Interviewer: The target is a SHOCT domain-containing protein from the TACK group: MPYKIYFYLSQDELSNKLLKILDELIKDVRNKSKISSRDIWPASAVTNVKIFLSSVLGGREELECEIWTTLREHEEGMKRRFGLTSLPAVRIGEKIFTGLSTLEIASDLHSLLTSTANITGEQILYHLAATAQRIVEKDLKKEVEVKEISESNILKASINERVAKLDKLLKEGKIDEETYKKMKRLYEELLGKSP

The starting nanobody, numbered sequentially: QVQLVESGGGLVQAGGSLRLSCAASGRTSSLELMGWFRQAPGKERESVAAINLGDGDTHYADSVKGRFTISRDNSKNTVYLQMNSLKPEDTAVYYCAASKTAILVPYGWYDYWGQGTQVTVSS

Predicted starting complex, target first:
Amino acid sequence: MPYKIYFYLSQDELSNKLLKILDELIKDVRNKSKISSRDIWPASAVTNVKIFLSSVLGGREELECEIWTTLREHEEGMKRRFGLTSLPAVRIGEKIFTGLSTLEIASDLHSLLTSTANITGEQILYHLAATAQRIVEKDLKKEVEVKEISESNILKASINERVAKLDKLLKEGKIDEETYKKMKRLYEELLGKSP
Amino acid sequence: QVQLVESGGGLVQAGGSLRLSCAASGRTSSLELMGWFRQAPGKERESVAAINLGDGDTHYADSVKGRFTISRDNSKNTVYLQMNSLKPEDTAVYYCAASKTAILVPYGWYDYWGQGTQVTVSS
């Protein structure tokens, strides 16, 4: 089952900046992904970006990105429907991030997909959750309640599982040594950045 | 910095056909998405069809699927809406719109708009 990240946008200035980042991301990955979209009158257009983390794991899609956009006059309906306190917002598992962290999350996702080959959805979500937590703690000394980052701990356990699967794939001849070394280095880097 | 000019509207009998054209001029190289919207008197503007200029992928409102076809010329400066099997409920002002974003978005997010062309379908 693919990992999912959800972006929720309205027509405010921050949402416009978020859209620009997501648009550049999609332009850079669109020949490697499937995009489906529809209008949902009166609420929003829905787009899905599925990103293949493919050459290490045999072409299996592991990350799905959903983008929900709404007109300003319908944003209260969107917030109610998805349990959001403000827009724009990003949902990763049970965690919801708002404000400037949404831009950082989208920028980091873009960077990971364009600069790192064969990264998994678990690694992406782990990195993005850690980034968002750091930004919230740094930029907002006000007691903005940051939901527990239990998602990061779950992602770390999943990364360890993926390292074990990577070893198996090499032994079975399903990936070459060059791909194995690249992915192992990446996983080790992500685990080292957690603790 | 981009201008959109629609043409091809008019009066047509139910069951008939029309072809709308939208010519884009100016700094068109930044355009990623073009589409058609319509607005009937007393109703909200609604999406009709859109085409991604990068890969040619198309999208249609349910109410027009199978009857309308969006397409573009080789230069990607002109977009067409072929409207077949027209019904009185298709009567509206049709607007061409264009966006610098590749992501399908609600009508209020489009960067550029034409002035609109009237389509009237008589019974």

Designer: All structures and binding changes here are computed predictions, not laboratory measurements.

Interviewer: Does L104H/W109H, in the nanobody's CDR3, leave affinity intact?

Designer: No, predicted affinity drops. H104 gains hydrogen bonds to the target's D39, T47 and T69, but H109 only grazes target S10 and Q11, where tryptophan also packs against L9, L19 and T69. That loss may outweigh the new bonds. The starting design stays.

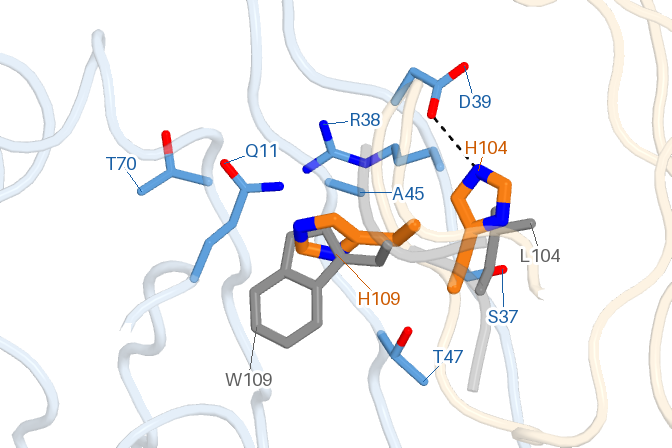
L104H/W109H, with old side chains gray, new ones orange, and target residues, including Q11, D39 and T47, blue. Throughout, dashed lines are the polar contacts of just the one model drawn; some don't hold up in repeat predictions, and the text doesn't count them.

Interviewer: Estimate whether T101V/W109Y, also in CDR3, improves, impairs or maintains binding.

Designer: It likely improves binding and becomes the running best. V101 adds hydrophobic contact with target L19. Y109 packs against the target's Q11, L19, T69 and L71 and hydrogen-bonds to the backbone of S10 and T70. Tyrosine's ring and hydroxyl seem to suit this partly polar site, though either mutation could be responsible.

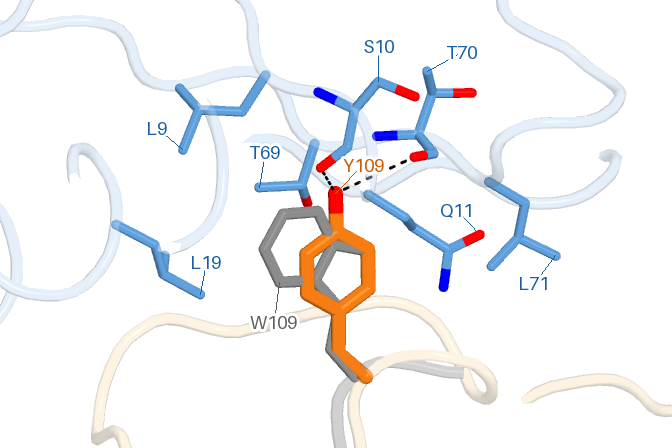
W109Y among target S10, Q11, L19, T69, T70 and L71.

Interviewer: Before I order I103Y/L104F, does it hurt binding?

Designer: Yes, predicted binding suffers badly, and no reliable pose emerges. In the running best, CDR3's I103 sits against the target helix at L19, L22, D23 and I26, while L104 meets S37, R38 and A45. Aromatic rings may be too bulky here.

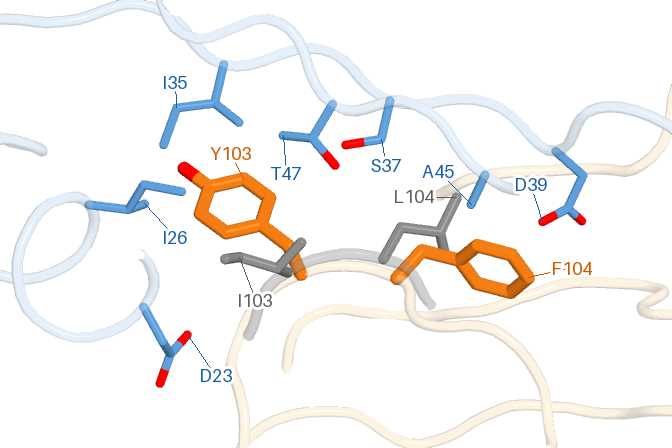
I103Y/L104F laid onto the earlier pose, near target D23, I26, S37 and T47.

Interviewer: Which way does binding move with E32D/Y109S?

Designer: Sharply downward in the prediction, with no trustworthy placement. CDR1's E32 forms a salt bridge with target K27, which the shorter aspartate might not reach, and serine removes the ring at 109. Their effects can't be separated.

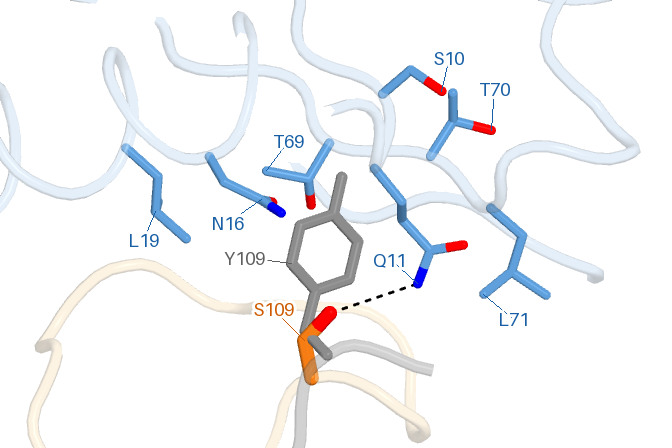
Y109S near target S10, Q11, L19 and T70.

Interviewer: Choose a label for H59L/P106S: beneficial, detrimental or neutral.

Designer: Strongly detrimental, as modelled, and the pose is uncertain. CDR2's H59 normally rests on target S37, and CDR3's P106 on A43, S44, T69, T70 and L71. Serine could both loosen the loop and sacrifice that packing. The round two design remains the running best.

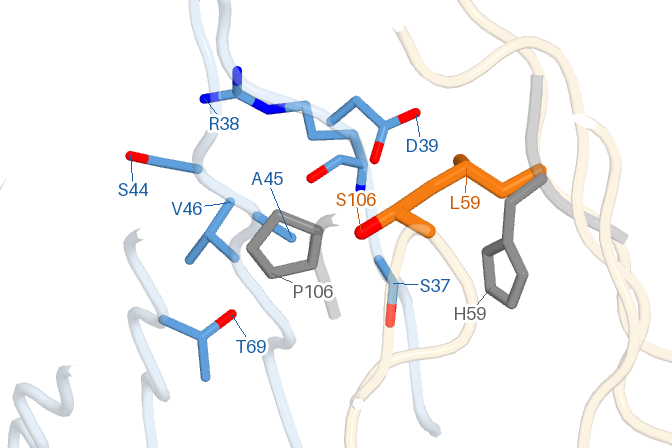
H59L/P106S laid onto the earlier pose, near target S37, S44 and T69.

Interviewer: Does affinity hold with D55F/V101M?

Designer: Predicted affinity actually rises, so both mutations carry forward. In CDR2, D55 has no stable contact, whereas F55 packs against the target's I26, R30 and I35. M101 keeps valine's partners, target L19 and D23. The added hydrophobic contact at 55 is a plausible cause, but it isn't isolated.

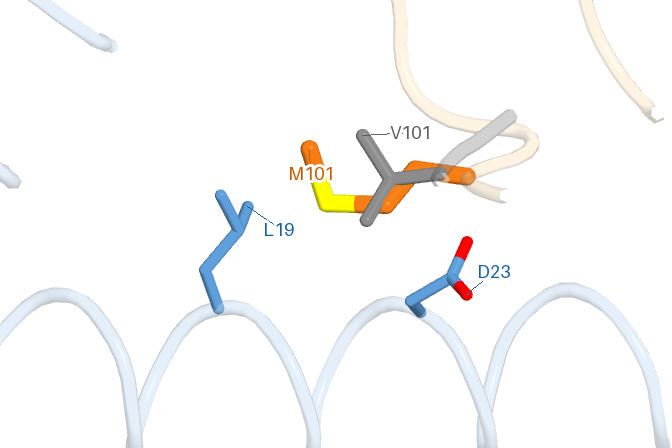
V101M beside target L19 and D23.

Interviewer: What's your estimate for G54P/D57N/Y109W?

Designer: It likely impairs binding. In CDR2, P54 only brushes target R30, as glycine does, and N57 loses aspartate's contact with target I35. W109 gives up tyrosine's hydrogen bonds and its packing on target T69 and L71, suggesting that a bigger ring is no substitute.

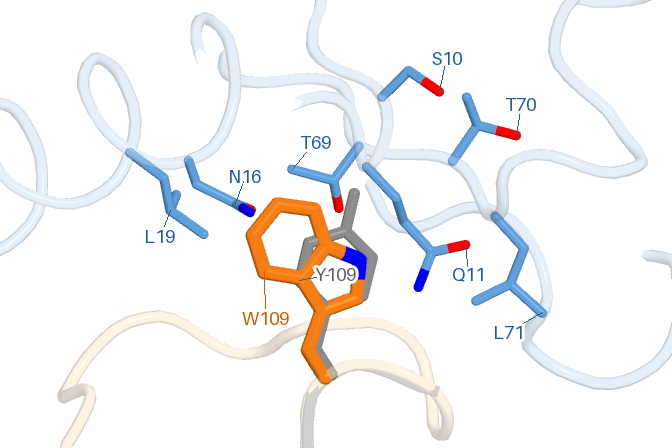
Y109W among target S10, Q11, L19, T69 and L71.

Interviewer: Would ordering L104I/Y109S cost me binding?

Designer: Yes, binding is expected to suffer. I104 keeps the backbone hydrogen bond that leucine makes to target T47, but loses packing on R38 and T47. S109 holds no lasting contact, so the missing tyrosine probably contributes.

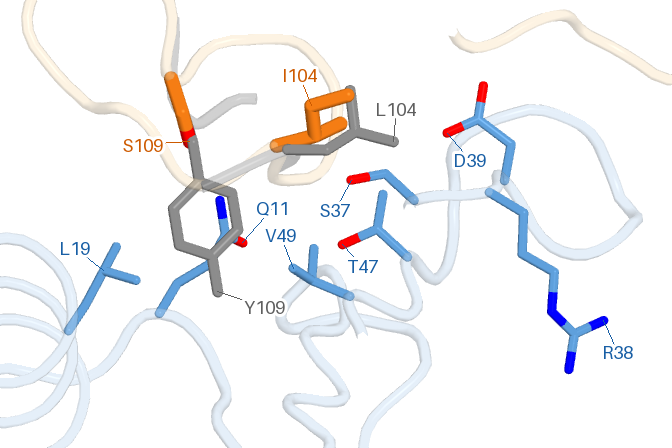
L104I/Y109S near target Q11, L19, S37, R38 and T47.

Interviewer: Give me the direction for E32G/I103T.

Designer: Steeply downward, by prediction. G32 loses glutamate's packing on target K27 and its salt bridge, which in the running best is with R30. T103 hardly reaches target D23, abandoning L19, L22, I26 and V49. Threonine may be too small and polar for that hydrophobic patch.

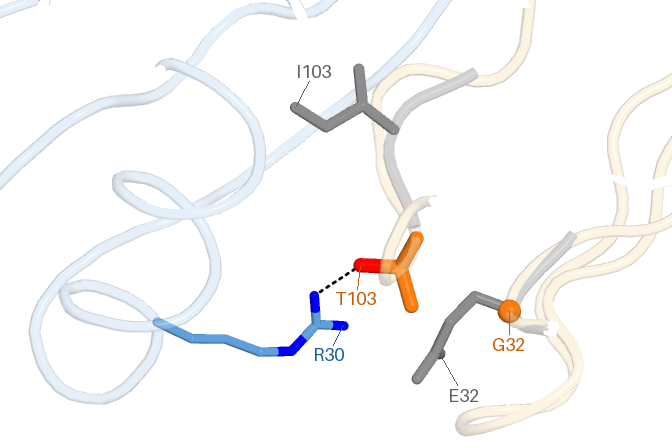
E32G/I103T near target R30, with the old binder laid onto the new pose.

Interviewer: Which label fits D57N/P106G?

Designer: Detrimental, in the prediction. N57 only skims target I35, S36 and S37. Proline at 106 lies against the target's A45 to T47 and T69 to L71, while glycine just grazes T69. As with serine, losing the rigid ring may be costly.

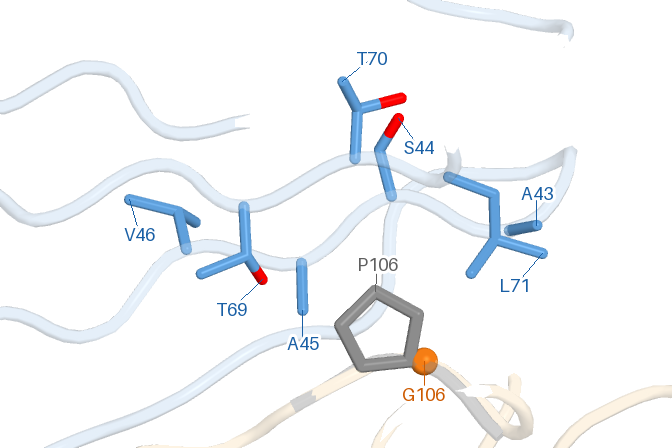
P106G near target A45, V46 and T69 to L71.

Interviewer: Does affinity survive F55V/I103T/Y109M?

Designer: No, predicted affinity falls steeply. V55 loses phenylalanine's contacts, T103 retains only target I26, and M109 only target Q11. All three sites lose packing, so no single mutation can take the blame.

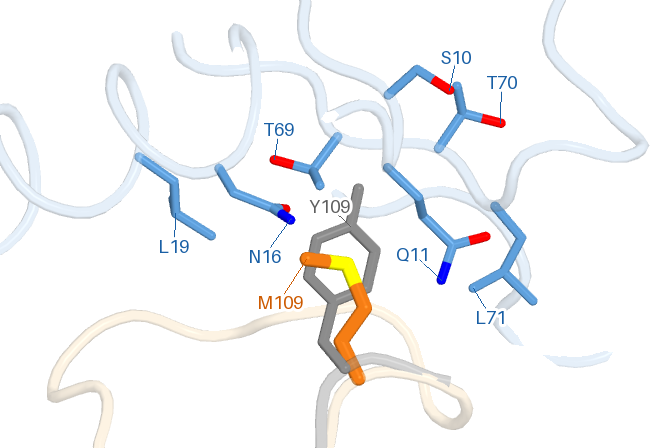
Y109M near target Q11, L19, T69 and L71.

Interviewer: Would F55I/L104D improve, impair or maintain binding?

Designer: It likely impairs it. I55 keeps target R30 but misses I26 and I35. D104 hydrogen-bonds to target S37, yet loses R38 and T47, including the backbone bond. A charged group seems a poor trade for leucine's packing.

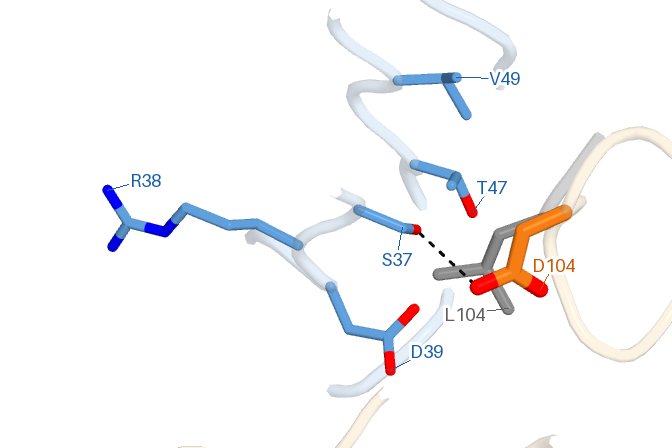
L104D near target S37, R38, D39 and T47.

Interviewer: If I order G54D/A102Q, will binding suffer?

Designer: Yes, it is predicted to. D54 finds no steady partner, and CDR3's Q102 simply repeats alanine's backbone hydrogen bond to target D23 and packing on K27. Nearby salt bridges rearrange and the binder's F55 leaves target I26, but the contacts offer no clear explanation. The round six design is still the running best.

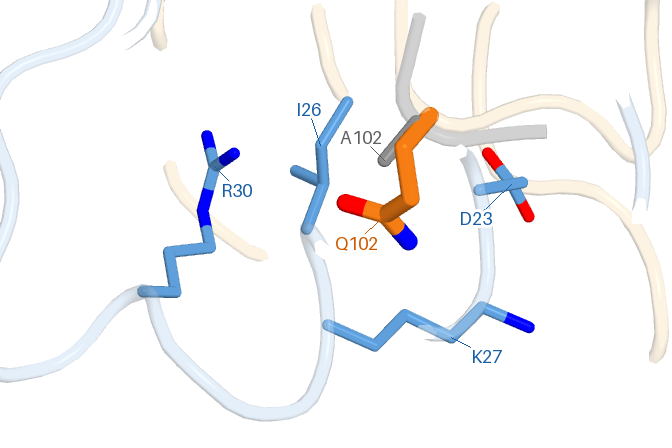
A102Q near target D23, I26, K27 and R30.

Interviewer: Which direction does E32G/M101V/A102S take binding?

Designer: Upward in the prediction, making this the running best. S102 keeps the backbone bond to target D23 and adds another hydrogen bond to it, which suits a small hydroxyl beside a carboxylate. V101 still packs on target L19. G32 loses its contacts, while the binder's D57 pairs with target R30, perhaps compensating, and F55 slips off I26 and I35. No mutation earns sole credit, but E32G is tolerated here, which points to I103T in round nine.

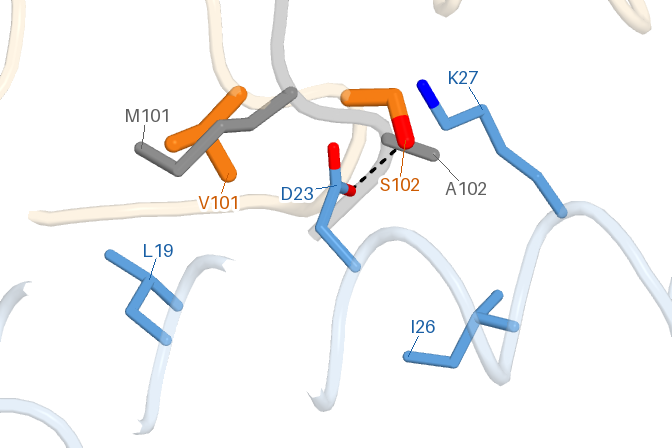
M101V/A102S beside target L19, D23, I26 and K27.

Interviewer: Is D57Y/G108L beneficial, detrimental or neutral?

Designer: Detrimental, as computed. Y57 trades the salt bridge with target R30 for packing on I35. In CDR3, L108 touches target L71 but loses glycine's backbone hydrogen bond to Q11. The new packing apparently fails to repay those polar contacts.

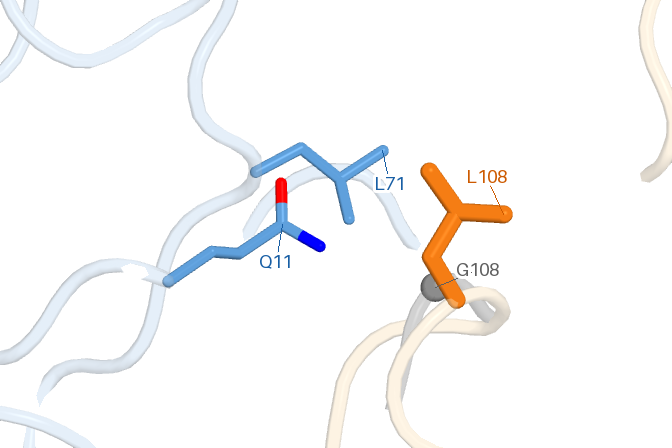
G108L near target Q11 and L71.

Interviewer: Does V101S/L104I leave affinity intact?

Designer: No, predicted affinity drops a long way. S101 scarcely touches target L19, where valine and methionine both pack. I104 holds target S37 and T47 but again loses R38. Both changes thin the hydrophobic contact, which may explain the fall.

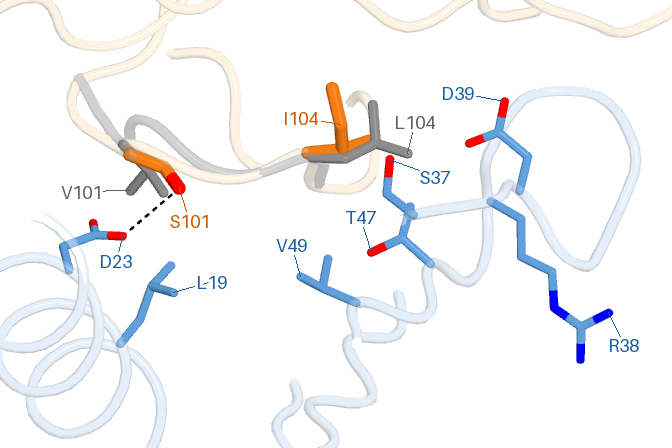
V101S/L104I near target L19, D23, S37, R38 and T47.

Interviewer: Which design is best overall?

Designer: The one from round fourteen, carrying E32G/D55F/T101V/A102S/W109Y. It is predicted to bind far better than the start, with a confidently modelled interface.

Its sequence: QVQLVESGGGLVQAGGSLRLSCAASGRTSSLGLMGWFRQAPGKERESVAAINLGFGDTHYADSVKGRFTISRDNSKNTVYLQMNSLKPEDTAVYYCAASKVSILVPYGYYDYWGQGTQVTVSS

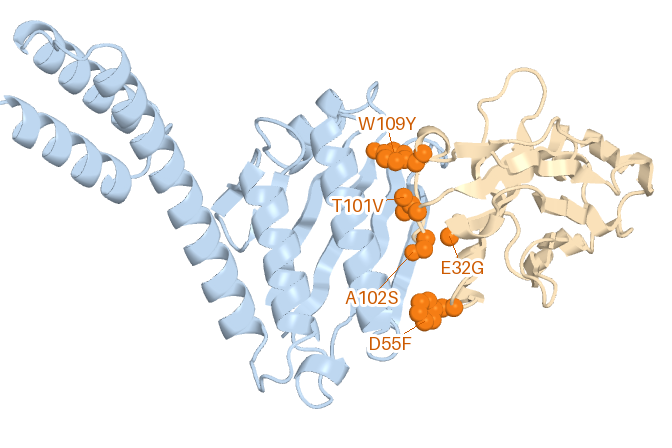
The final complex, with target pale blue, binder pale orange, and side chains differing from the start as orange spheres.

Interviewer: What does this target want from a binder?

Designer: The predictions favor an interface carried by CDR3, although mutations came in groups, so individual preferences are inferred. They favor valine or methionine at 101 against target L19, and serine at 102 bonding to target D23. They favor aliphatic residues next: I103 against target I26, V49 and I67, and L104 against target S37, R38 and T47. Then come rigid P106 across target A45 to T47 and T69 to L71, G108 bonding to target Q11, and tyrosine at 109 for both packing and hydrogen bonds. In CDR2, aromatic F55 and acidic D57 meet target R30, while CDR1's E32 appears dispensable.

The predictions argue against serine at 101, threonine at 103, paired aromatics at 103 and 104, and replacing L104, P106 or Y109. An extra hydrogen bond looks worthwhile only when the surrounding packing is largely preserved.